The target is a cyclic nucleotide-binding domain-containing protein from a Dehalococcoidia bacterium, and the sequence used may represent a single domain of it. The site comprises the target's C-terminal helical stretch, a neighbouring pair of strands and a short helix nearby. The binder is a 68-residue minibinder with two helices.

Target sequence: MAEVQDHTIVASRLSQVRTALERIEVFADFPGPLLDELASEFRYAELEPGTVVVTQGTTGDRFFVVASGELEVLVVSDGVESRVGTLAGGDVFGETALLENSPRTATVRTITVATLWTLTKEAFQAWLSRVPELRNRVDEVVRRREIATAFMTLQ

Starting binder: MSRRQRRRRVKRIFYALLARLRRQYERAEREAREASPGDRAYYAEALATIRREYDMLEARFREFLASQ

Predicted structure:
Amino acid sequence: MAEVQDHTIVASRLSQVRTALERIEVFADFPGPLLDELASEFRYAELEPGTVVVTQGTTGDRFFVVASGELEVLVVSDGVESRVGTLAGGDVFGETALLENSPRTATVRTITVATLWTLTKEAFQAWLSRVPELRNRVDEVVRRREIATAFMTLQ
Amino acid sequence: MSRRQRRRRVKRIFYALLARLRRQYERAEREAREASPGDRAYYAEALATIRREYDMLEARFREFLASQ
């Protein structure tokens, strides 16, 4: 069962997706032809505020890029839900479950109206095989964000 | 949130993140051993980055614990 309902990106919007992918650190060094191909494999979802995108503990089947909007990252521990971070345009998420073959580690919920670009697990894993350094690049980007968030908990 | 609850939450977050960095480091080491010569510099930099991040997290965590 898909976590969110997503849709095919119409051809007229692909240049917009590709341009945005150039600005996303994970994909910034991709050659133009690879970015074009990658853009054609994304799907999109437009979501109302308060929409749960991924649920902690469930099986993940998507990788996500935030095109616009703001989302919150929530973790339930000992029956208590805590916000452990937020996501905004340019951020990626959903990778940990796909990279580690593990359940979703957090719930991600929209705060505002949000547009997400989605990539299936299969497509994401195919790209990881095709671009060997991509896995470590994704891990590095996500680590940097999580480290910054962890430091904010000290303030 | 109480001071003790905050310390517990911070410990949980930092220990989980440090453990993940350790796992990512170990995976990168395995990949580096099988990498072609053209990829060796890439993996050396990746490992160095994870090590710096780990050391920074541990130092900041230690400072927090000492201040509590």

All structures and effects described here are computed predictions of the interface, and none is measured. Each variant is built on, and compared with, the best design so far, called the parent. Changes always refer to binder residues.

Arg9→Phe, in the first helix, is expected to strengthen binding. The arginine forms a hydrogen bond with the backbone of target Arg83, whereas the phenylalanine lies against Val75, Ser77, Ser82, Val84 and Thr153. The valines make this strand surface partly nonpolar, and covering it with a ring probably outweighs the lost hydrogen bond. This variant becomes the parent.

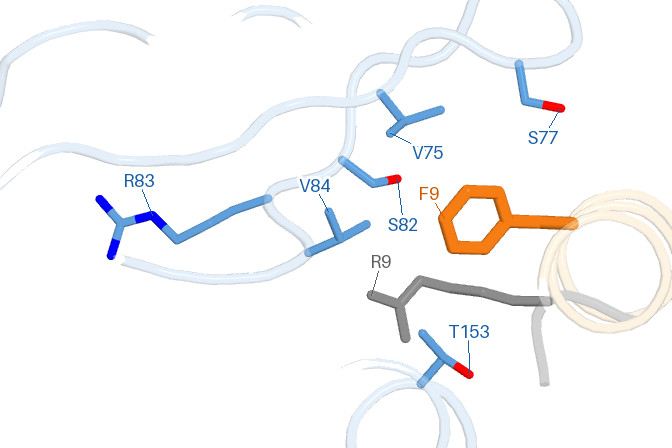
Arg9→Phe beside target Val75, Ser77, Ser82, Arg83, Val84 and Thr153, with the old side chain in gray, the new one in orange and target residues in blue. These views use one predicted model apiece and draw its polar contacts as dashes; a bond that most other predictions lack is treated as absent in the text.

With the parent as the baseline, Phe14→Tyr sharply lowers predicted affinity. Both rings touch target Ala150 and Leu154, and the tyrosine adds a hydrogen bond to the Ala150 backbone. However, binder Phe9 and Val10 lose contact with Thr153, and Ile13 with Ala150. Accommodating a hydroxyl in this nonpolar patch may disturb the surrounding fit. Phe14 is retained.

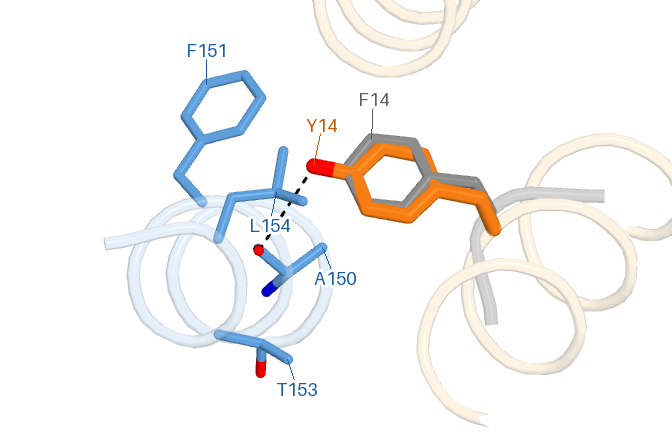
Phe14→Tyr with target Ala150, Phe151, Thr153 and Leu154.

Relative to the parent, Leu57→Lys in the second helix yields a far poorer predicted binder. The leucine rests against target Ile147 and Phe151, while the lysine variant cannot be placed reliably on the target. The likely cause is the cost of burying a charge between hydrophobic side chains. The change is dropped.

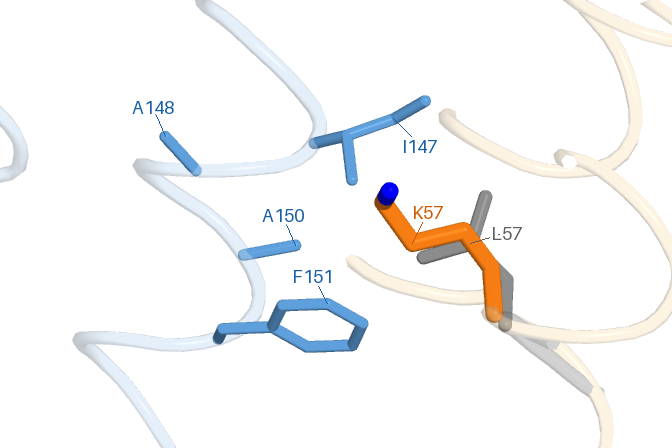
Leu57→Lys overlaid on the parent's pose, with target Ile147, Ala148, Ala150 and Phe151.

In silico, Leu21→Ile/Ala46→Leu/Phe64→Trp should raise affinity. Ile21 keeps the leucine's contact with target Arg143 and adds Ile147. Leu46 reaches Asn136, where the alanine has no consistent partner, and Trp64 replaces the phenylalanine against Leu154. Broader packing plausibly explains the gain, although no change is tested alone. All three are carried into the new parent.

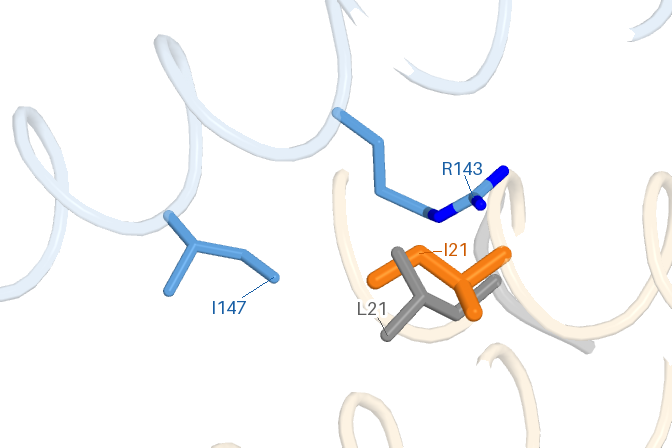
Leu21→Ile with target Arg143 and Ile147.

Once Ala32→Gly is made, the modelled interaction remains about as strong as in the parent. Neither residue, in the first helix, makes lasting contact with the target. Binder Arg27 loses its hydrogen bond to Asn136 with little apparent cost. The parent stands.

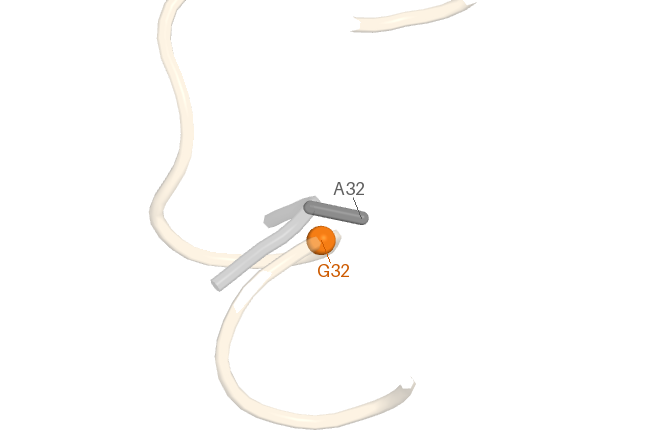
Ala32→Gly, with no target residue close enough to be drawn.

Arg8→His/Leu57→Ile/Arg60→Leu is expected to weaken binding. The salt bridge from position 8 to target Asp78 becomes a hydrogen bond. Ile57 keeps Ile147 but loses Phe151, as does binder Phe14, while Leu60 preserves the arginine's contacts with Phe151 and Leu154. Weaker charge pairing and looser packing around Phe151 could both contribute. None of the changes is kept.

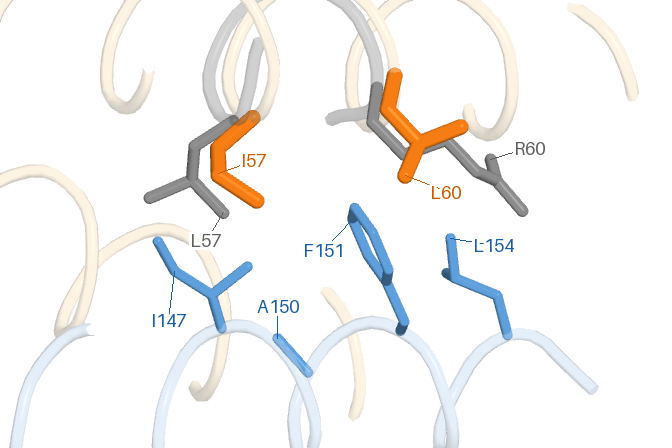
Leu57→Ile/Arg60→Leu with target Ile147, Ala150, Phe151 and Leu154.

Against the same parent, Arg3→Pro/Met56→Ala/Glu63→Ala keeps predicted affinity near baseline. Positions 3 and 63 have no regular target partner before or after. Shortening Met56 removes its contact with target Phe151, which suggests that this contact is dispensable. The variant is not adopted.

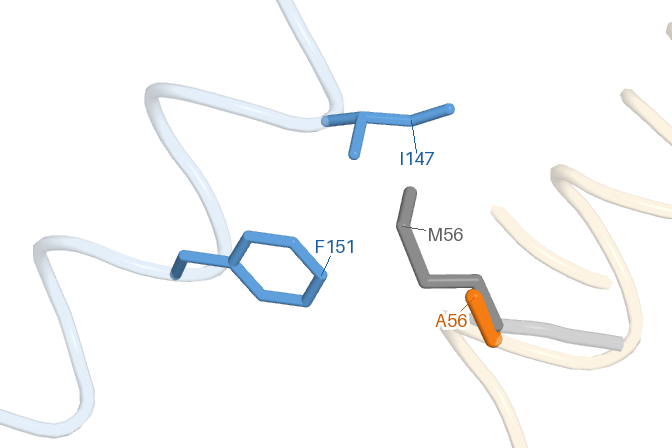
Met56→Ala with target Ile147 and Phe151.

Relative to the parent, Arg12→Leu/Gln24→His/Met56→Phe gives a poorer predicted binder. Position 12 only grazes the target near Ser77 in either form. His24 retains the glutamine's contact with Asp139 and hydrogen bond to Arg143, and Phe56 still meets Phe151. Binder Arg60 loses Leu154, but the contacts offer no clear explanation for the decline. The parent is retained.

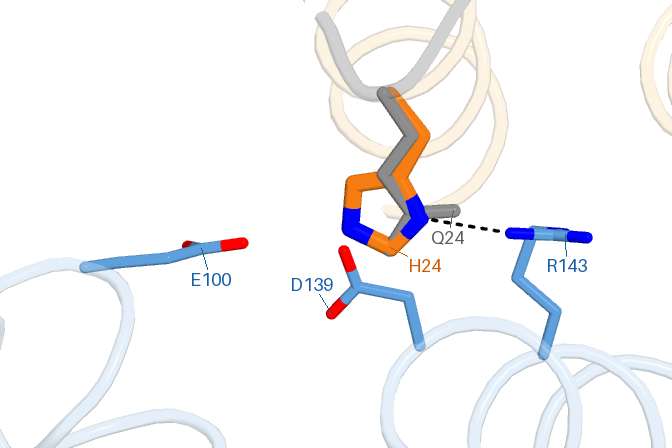
Gln24→His with target Glu100, Asp139 and Arg143.

In the model, Phe9→Asn/Ile21→Trp/Arg27→Leu should lower affinity substantially. The small, polar Asn9 gives up target Val75 and Val84 and only brushes Ser77 and Ser82. Leu27 loses all of the arginine's contacts, including the salt bridge to Asp139. Trp21 adds Glu146 to its contacts, but neighbouring binder Leu17 loses Ile147, possibly through crowding. Uncovering the valines is consistent with the earlier result at position 9, though the effects cannot be separated. The set is discarded.

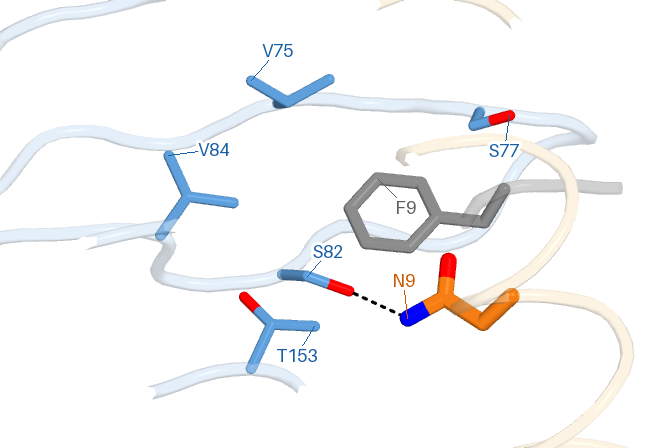
Phe9→Asn with target Val75, Ser77, Ser82, Val84 and Thr153.

Once Phe14→Asp/Leu17→His/Leu46→Glu is introduced, the predicted interaction is severely undermined. No dependable binding arrangement emerges. In the parent, Phe14 covers target Ala150, Phe151 and Leu154, Leu17 meets Glu146 and Ile147, and Leu46 touches Asn136. Making all three polar or charged probably removes much of the hydrophobic drive for association. The parent is unchanged.

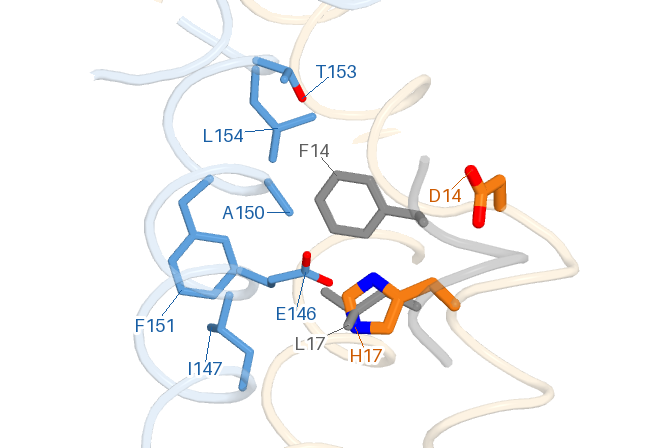
Phe14→Asp/Leu17→His overlaid on the parent's pose, with target Glu146, Ile147, Ala150, Phe151, Thr153 and Leu154.

Arg27→Tyr is expected to leave binding essentially unchanged. The arginine forms a salt bridge with target Asp139 and a hydrogen bond with Asn136, but also sits near the positive Arg135. The tyrosine simply lies against Arg135 and Asn136. Relief of repulsion, together with ring packing, may offset the lost polar bonds. Arg27 stays.

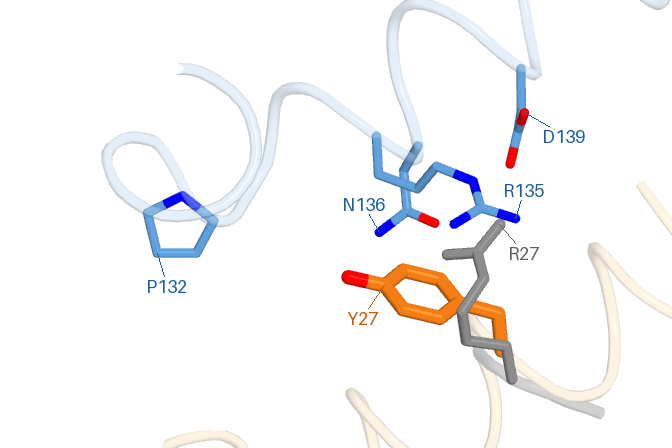
Arg27→Tyr with target Pro132, Arg135, Asn136 and Asp139.

Taking the parent as the baseline, Glu31→Thr/Glu53→Arg/Arg60→Thr greatly reduces predicted affinity. The resulting pose is too uncertain to interpret. In the parent, Glu31 hydrogen-bonds to target Asn136, Glu53 forms a salt bridge with Arg143, and Arg60 lies along Phe151 and Leu154. Charge reversal opposite Arg143 is a plausible cause, although the shorter threonines may also matter. These changes are set aside.

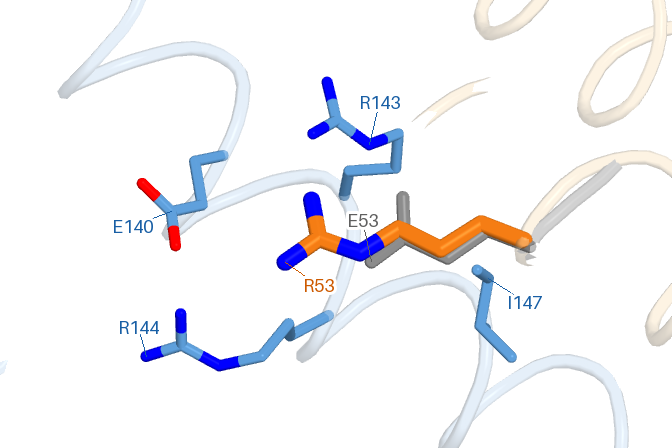
Glu53→Arg overlaid on the parent's pose, with target Glu140, Arg143, Arg144 and Ile147.

Compared with the parent, Arg8→His/Phe9→Met/Leu57→Ile produces a weaker predicted binder. His8 exchanges the salt bridge to target Asp78 for a hydrogen bond to Ser77, and Met9 touches Ser82 in place of the valines. Ile57 keeps both Ile147 and Phe151 here, so this substitution does not always cost the Phe151 contact. The losses on the strand side offer a possible explanation. The variant is not carried forward.

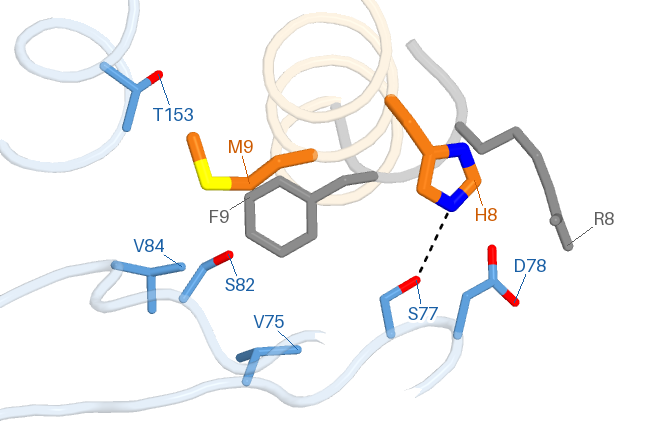
Arg8→His/Phe9→Met with target Val75, Ser77, Asp78, Ser82, Val84 and Thr153.

In silico, Phe9→Met/Ile21→Leu/Glu53→Phe should lower affinity markedly. Met9 again leaves target Val75 and Val84 for Ser82, suggesting that a flexible nonpolar chain does not substitute for the ring. Leu21 loses Ile147, and Phe53 still touches Arg143 and Ile147 but cannot form the salt bridge. Each loss may contribute, and the parent is kept.

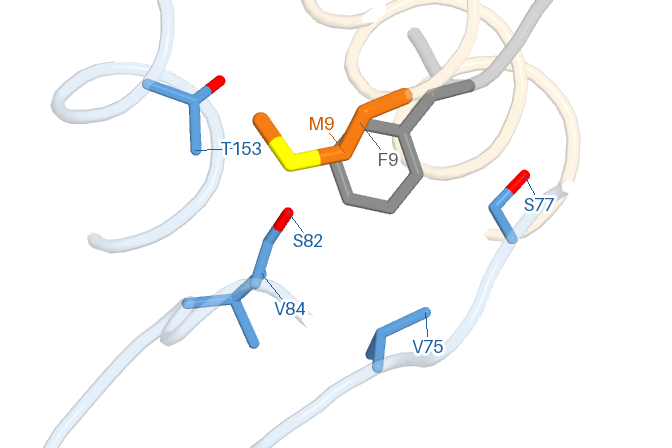
Phe9→Met with target Val75, Ser77, Ser82, Val84 and Thr153.

Once Phe61→Leu is made, the computed interaction is largely preserved. Neither side chain engages the target consistently from this second-helix position. Binder Val10 gains contact with Leu154 and Trp64 forms a hydrogen bond to its backbone, without an evident benefit. Phe61 remains.

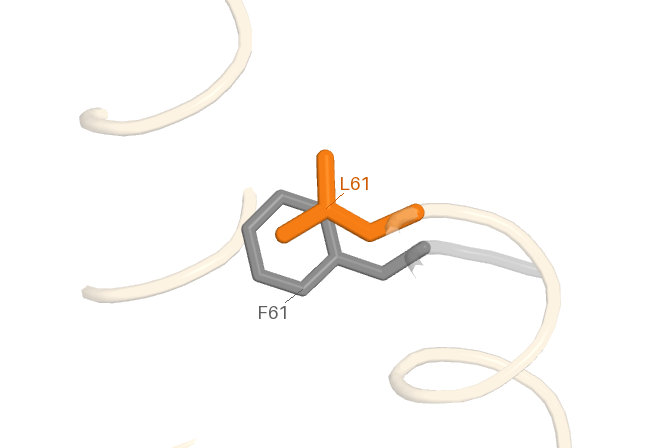
Phe61→Leu, with no target residue close enough to be drawn.

Leu47→Ala is expected to have little effect on binding. This second-helix position makes no persistent target contact in either form. Binder Phe14 loses Phe151 and Arg27 loses its hydrogen bond to Asn136, so small indirect shifts of this kind need not be costly. The change is not adopted.

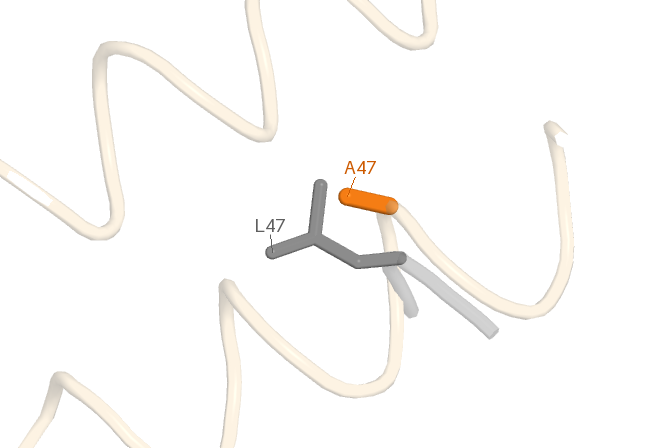
Leu47→Ala, with no target residue close enough to be drawn.

The best design overall carries Arg9→Phe/Leu21→Ile/Ala46→Leu/Phe64→Trp. It is predicted to bind far better than the starting design, and its interface is modelled with confidence.

Final binder: MSRRQRRRFVKRIFYALLARIRRQYERAEREAREASPGDRAYYAELLATIRREYDMLEARFREWLASQ

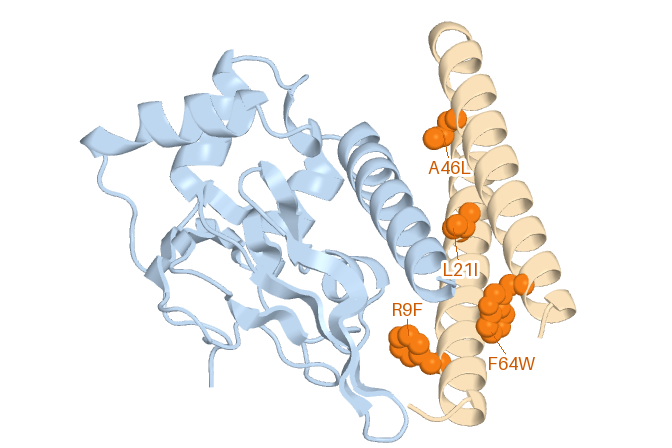
The final complex, with the target in pale blue, the binder in pale orange and side chains that differ from the start as orange spheres.

The predictions favor a binder that covers two nonpolar surfaces. Target Val75 and Val84 are best served by phenylalanine at binder position 9. The helical face formed by Ile147, Ala150, Phe151 and Leu154 suits Phe14 and Leu57, supported by Leu17 and the long side chain of Arg60. Ile21, Leu46 and Trp64 are favored as a group. Around this core, the preferred design pairs binder Glu53 with target Arg143, Arg8 with Asp78, Arg20 with Glu146 and Arg23 with Glu100, while Arg6 hydrogen-bonds to the C-terminal backbone, although none of these links is tested alone. Position 27 accepts arginine or tyrosine, and the changes at 3, 32, 47, 61 and 63, like alanine at 56, are tolerated. The clearest things to avoid are a hydroxyl on the ring at 14 and a positive charge at 57. On the weaker evidence of combined changes, the predictions also disfavor replacing Phe9, making Leu17 polar, and removing the charges at 8 and 53.